# Designing a minibinder against a bacterial DUF1330 protein

The site on this bacterial DUF1330 domain-containing protein mixes hydrocarbon side chains with polar and charged ones, across helices and loops. A binder has to cover the greasy patches without stranding polar groups away from water. All structures and binding effects here come from computer prediction, not laboratory measurement.

Target sequence: MQVNSQIDESVQQLCVWYGDGHDDLSPKADQWRLILERPANQPITLINFFKFRSIAEYPQDNHQISENISGQDAFNQYASISISTMERVGGRFLLVGPYEGVFLGQDEDWDLVAIGSYPNLESFMGLHTDLDYRNAYCHRKAACEHQKVILCSS

Starting binder, 89 residues: MSADDLSSEEDIRRFVLEFFRENFKRLLSRLGGDGSDDIAAVVFLFNIALRYFEQYAEENFSPAQRERLLEAANEILERRLEEARRRRQ

The starting binder meets the target through its second helix and the preceding loop. Each step mutates the parent sequence, the best design so far, and is compared with it. Mutations always refer to the binder.

## Step 1: L45F

In this model, L45F appears to leave the binder worse at binding the target. On helix 2, L45 rests against target M125 and T129. Phenylalanine also reaches target E122 and G126, but binder A41 loses T129, so the ring may crowd the helix. The parent sequence stays.

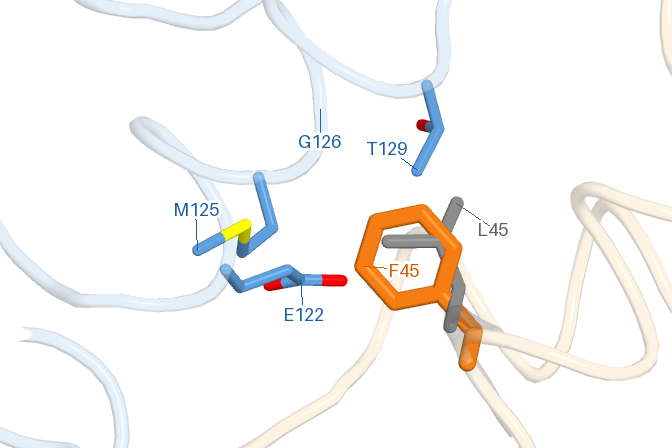
L45F beside target E122, M125, G126 and T129, with the old side chain gray, the new one orange and target residues blue. Here and below, any dashes link polar atoms that lie close in one sampled model; the text counts only contacts that most of the models share.

## Step 2: R26K

Here's the takeaway for R26K: predicted binding deteriorates. The loop arginine forms a salt bridge with target E122, lies against target V89 and hydrogen-bonds to its backbone. Lysine manages only a backbone hydrogen bond to target R88. Charge alone seems no substitute for arginine's broad, branched tip, and R26 is retained.

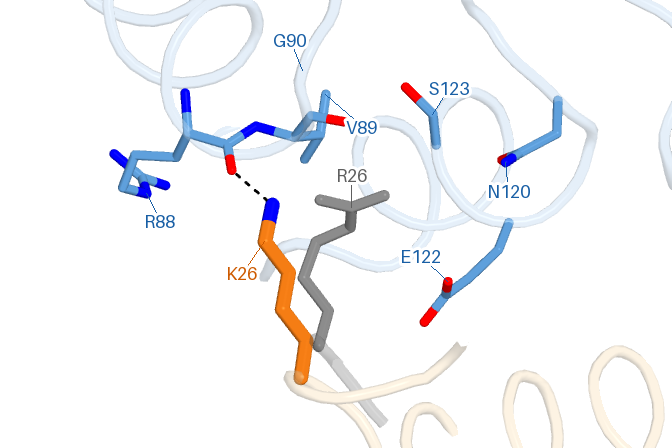
R26K near target R88, V89 and E122.

## Step 3: A40Q

The A40Q variant is predicted to keep about the same affinity. Binder A40, on helix 2, grazes target Q13 and W17, while glutamine grazes W17 and R134. Binder R26 trades its salt bridge for a hydrogen bond to the target R88 backbone. The longer side chain finds no firm partner and is not adopted.

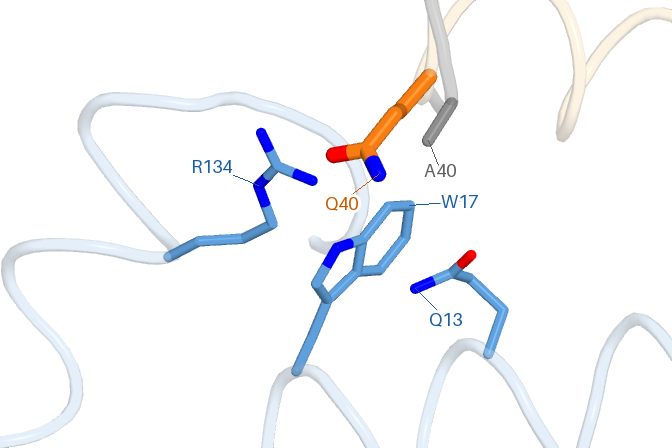
A40Q near target Q13, W17 and R134.

## Step 4: F44L

F44L appears to leave the modelled binder better at binding. Helix 2's F44 sits among target S10, Q13, L14, W17, M125 and T129, and leucine drops Q13 and W17. Binder A40 now settles against that pair, and binder R30 hydrogen-bonds to the target T129 backbone, although binder L27 loses its bond to target E122. A smaller hydrophobe plausibly lets the helix seat better. F44L enters the parent sequence.

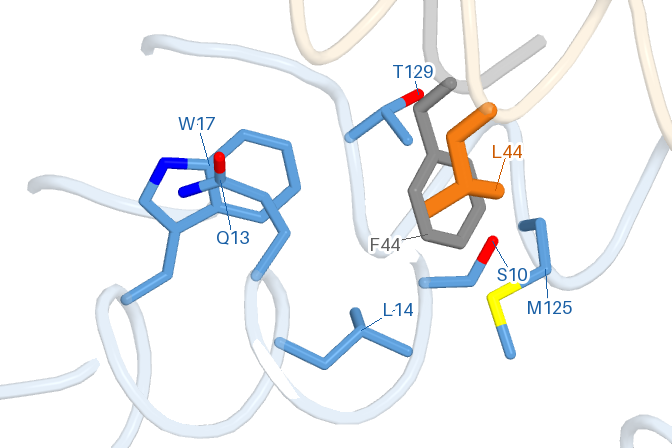
F44L among target S10, Q13, L14, W17, M125 and T129.

## Step 5: E54D

The takeaway for E54D is that predicted binding improves. On helix 2, E54 only brushes target V3, and the shorter aspartate has no lasting contact, so the contacts do not explain the gain. E54D is carried forward.

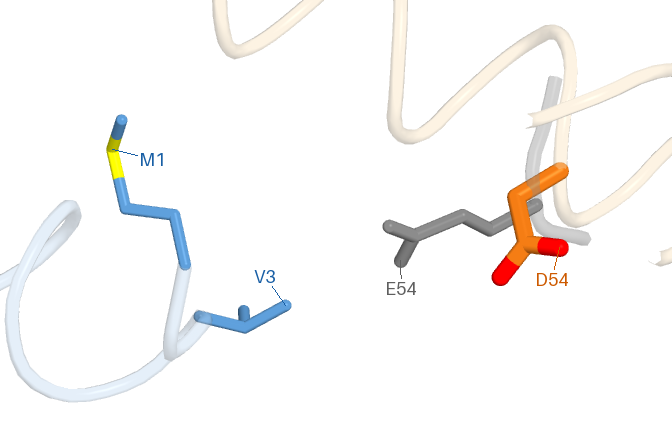
E54D near target M1 and V3.

## Step 6: A40E/A41V

The A40E/A41V variant is predicted to lose much of its affinity. Glutamate keeps alanine's contact with target Q13 but loses W17, while the neighbouring valine still meets target W17 and T129. Binder L44 slips off target L14 and T129, and binder R30 loses its backbone hydrogen bond. Added bulk may lift the helix, though either mutation could be responsible. Both are discarded.

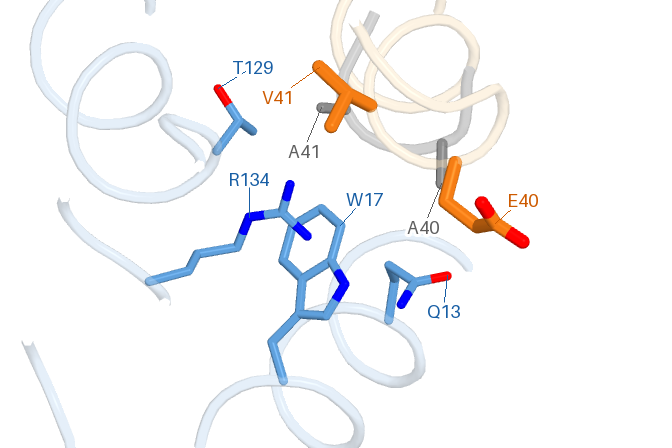
A40E/A41V near target Q13, W17, T129 and R134.

## Step 7: L45K/R51V

In this model, L45K/R51V appears to make the binder better at binding. Lysine gives up leucine's packing around target M125 and only skims T129. Further along helix 2, valine drops arginine's hydrogen bonds to the target L36 and R38 backbones, but touches target I7 as well as V3.

The binder shifts: its L44 gains target Q13 and W17 and its N47 bonds to the target Q6 backbone, while its R26 leaves target V89 and its R30 leaves T129. Valine plausibly suits the greasy V3/I7 patch, but neither mutation is tested alone. Both join the parent sequence.

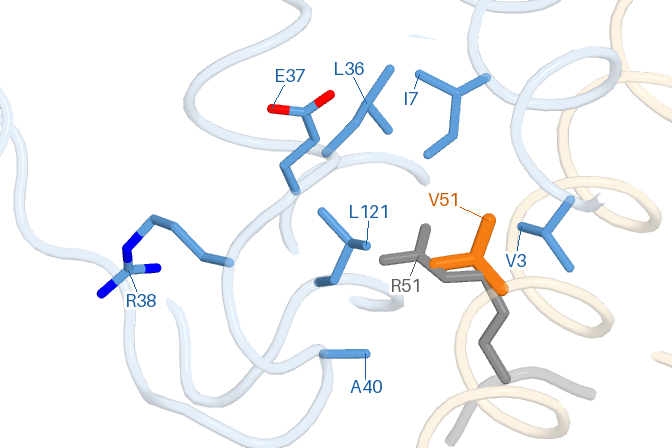
R51V near target V3, I7, L36 and R38.

## Step 8: L44H

For L44H, the takeaway is that predicted binding deteriorates sharply. Leucine fills the pocket around target L14, W17 and M125, whereas the histidine variant cannot be placed reliably on the target. Since phenylalanine also fits here, the likely problem is burying a polar ring more than size itself. L44 stays.

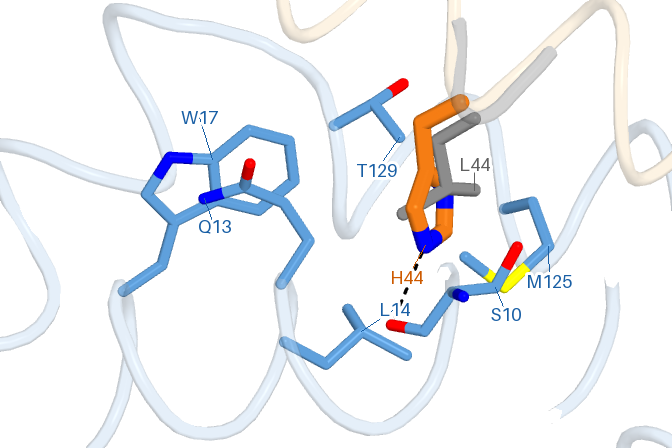
L44H among target L14, W17, M125 and T129.

## Step 9: D34Q

The D34Q variant roughly keeps its predicted affinity. Neither side chain at this loop position stays in touch with the target, which probably explains the indifference, although binder L50 picks up target V3. The parent sequence is unchanged.

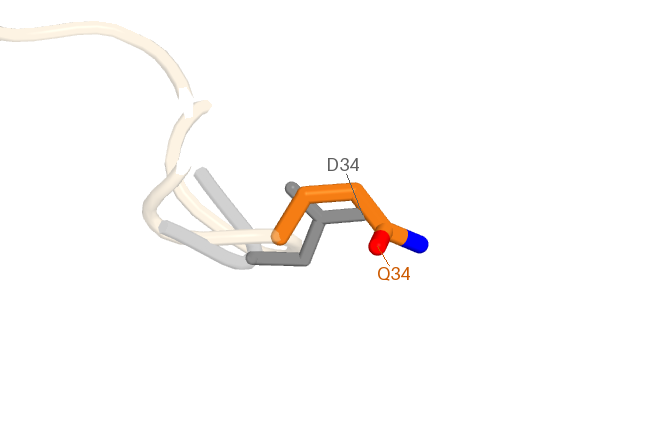
D34Q, with no target residue close enough to be drawn.

## Step 10: A40R/D54F

A40R/D54F appears to leave the modelled binder far worse at binding. Arginine hydrogen-bonds to target Q13 but loses alanine's contact with W17. Phenylalanine lies against target V3, as D54 now does, while binder V51 loses target I7 and binder L70 loses V3. Either large side chain could be disturbing the fit, and neither is kept.

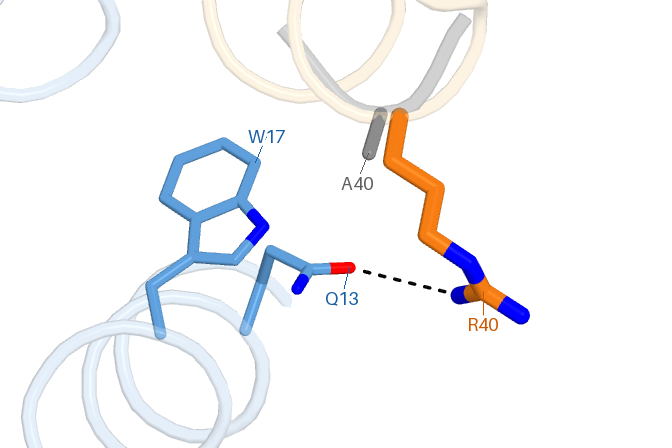
A40R near target Q13 and W17.

## Step 11: D38I

Here's the takeaway for D38I: predicted binding falls steeply. The loop aspartate forms a salt bridge with target R134, whereas uncharged isoleucine finds no stable partner. Small packing changes elsewhere do not compensate, suggesting that this charge pair is an important anchor. D38 stays.

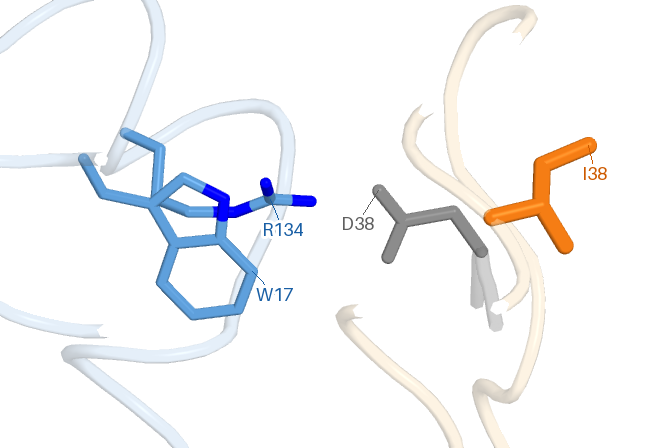
D38I near target W17 and R134.

## Step 12: N47Q/Q55W

The N47Q/Q55W variant suffers a large predicted loss of affinity. In the parent sequence, helix 2's N47 hydrogen-bonds to target Q6, E9 and S10, and its Q55 to the backbone of target R38 and A40. The variant has no dependable docking position. Larger side chains may upset either set of bonds, and both mutations are dropped.

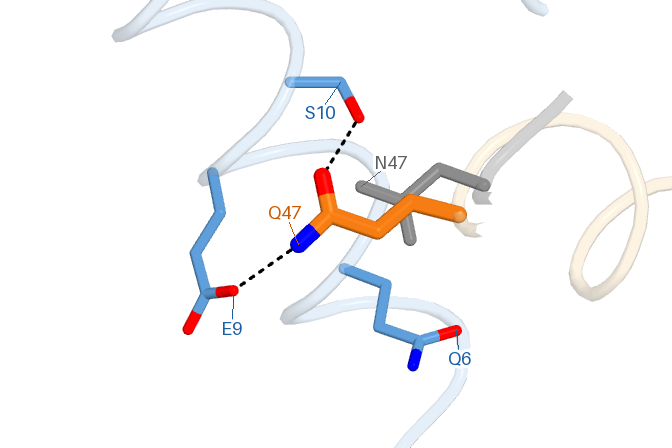
N47Q near target Q6, E9 and S10.

## Step 13: Y52S

In this model, Y52S appears to leave the binder no better or worse at binding. On helix 2, tyrosine lies against target A40 and N41, while serine scarcely reaches target A40 and L121. Binder L50 gains target V3. The ring seems to contribute little, but the parent sequence keeps it.

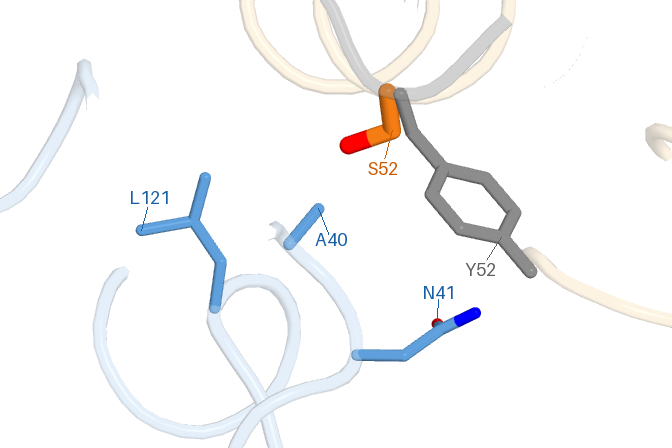
Y52S near target A40, N41 and L121.

## Step 14: V43I/N47K

The takeaway for V43I/N47K is a large drop in predicted binding. Helix 2's V43 grazes target E9, and isoleucine makes no persistent contact. Lysine bonds to target Q6 and forms a salt bridge with E9, but lacks asparagine's bonds to S10 and the Q6 backbone. Binder L50 also loses target Q6. A salt bridge may be poor payment for a close-fitting amide, though V43I could contribute. Neither is retained.

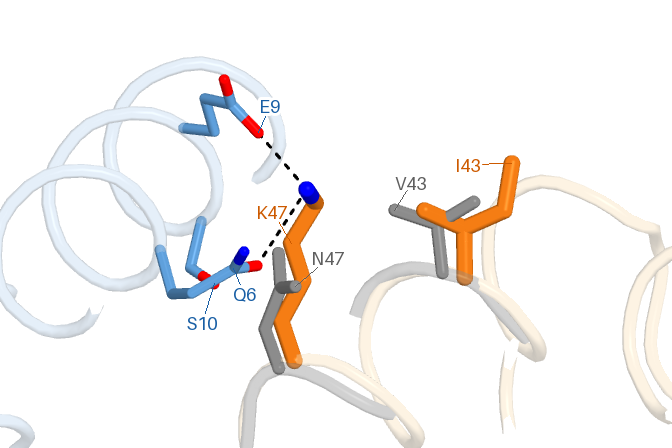
V43I/N47K near target Q6, E9 and S10.

## Step 15: A40P/N47S

The A40P/N47S variant is expected to lose affinity. Proline keeps target W17 but loses Q13, and may strain the helix. Serine bonds only to target Q6, apparently too short to reach E9 and S10, and binder L70 leaves target M1. Either mutation could be the cause, and the parent sequence stands.

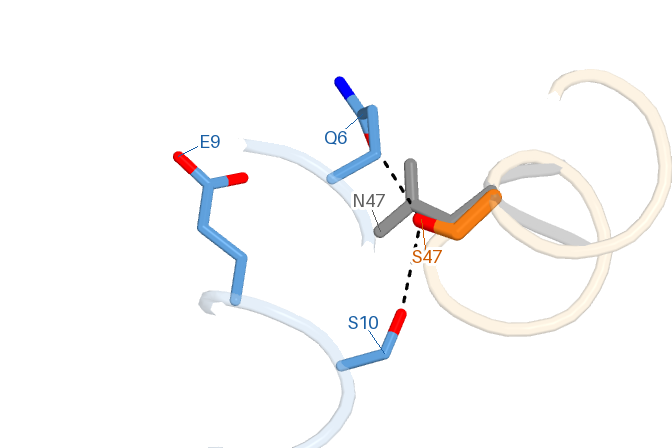
N47S near target Q6, E9 and S10.

## Step 16: F24L/V51A

F24L/V51A appears to leave the modelled binder much worse at binding. In the loop, leucine loses phenylalanine's contact with target E122. Alanine abandons target V3 and I7 and only brushes target A40. Binder N47 and Q55 each lose a bond to the target backbone, though Q55 gains one to target N41. Both smaller side chains probably leave gaps, and neither is kept.

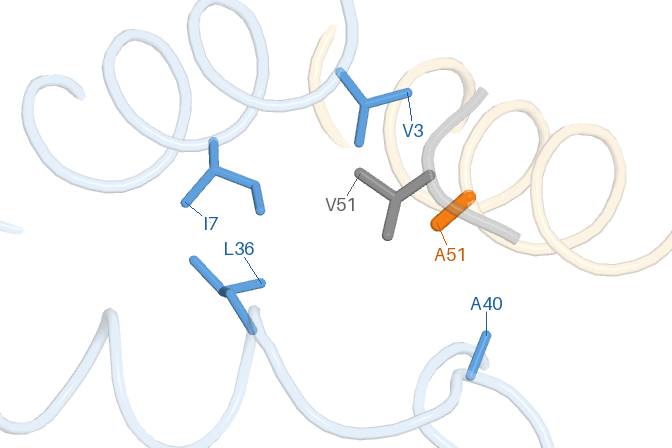
V51A near target V3, I7, L36 and A40.

## Step 17: L50F/V51I

Here's the takeaway for L50F/V51I: predicted binding improves. On helix 2, L50 touches target Q6, while phenylalanine also covers M1 and V3. Isoleucine keeps valine's contacts with target V3 and I7. Binder L70 loses target M1 and V3, and binder N47 its bond to the Q6 backbone. Fuller coverage of this greasy patch may explain the gain, which cannot be assigned to either mutation alone. Both are carried forward.

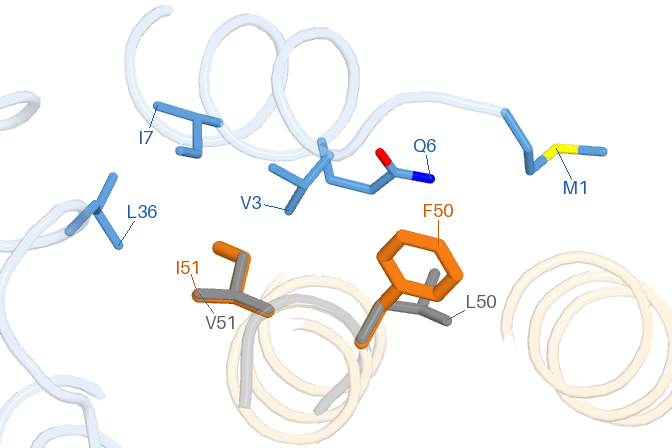
L50F/V51I near target M1, V3, Q6 and I7.

## The resulting design

The best design carries F44L/L45K/L50F/R51I/E54D. It is predicted to bind far better than the starting binder, with a confidently modelled interface.

Final sequence: MSADDLSSEEDIRRFVLEFFRENFKRLLSRLGGDGSDDIAAVVLKFNIAFIYFDQYAEENFSPAQRERLLEAANEILERRLEEARRRRQ

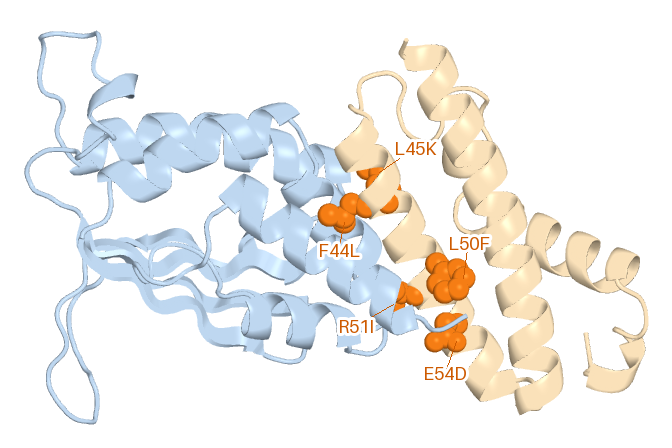
The final complex, with the target pale blue, the binder pale orange and side chains that differ from the start as orange spheres.

## What the target wants

The predictions favor hydrophobic side chains along binder helix 2: leucine at 44 in the target's L14/W17/M125 pocket, and phenylalanine at 50 with isoleucine at 51 over the target's M1/V3/I7 patch. Binder I48 covers target L121 and M125 throughout the final interface, although it is never varied.

Around these, they favor keeping the binder's salt bridges, D38 with target R134 and R26 with target E122. Binder N47 and Q55 supply hydrogen bonds and F24 adds packing, though these are only ever mutated alongside another residue. Binder positions 34 and 52 tolerate the replacements tried, and aspartate is preferred to glutamate at 54.

The changes to avoid in the binder are a polar ring at 44, an aromatic ring at 45, lysine at 26 and loss of the acid at 38. Charge or proline at 40, replacement of N47 and alanine at 51 also warrant caution, although that evidence comes only from paired mutations.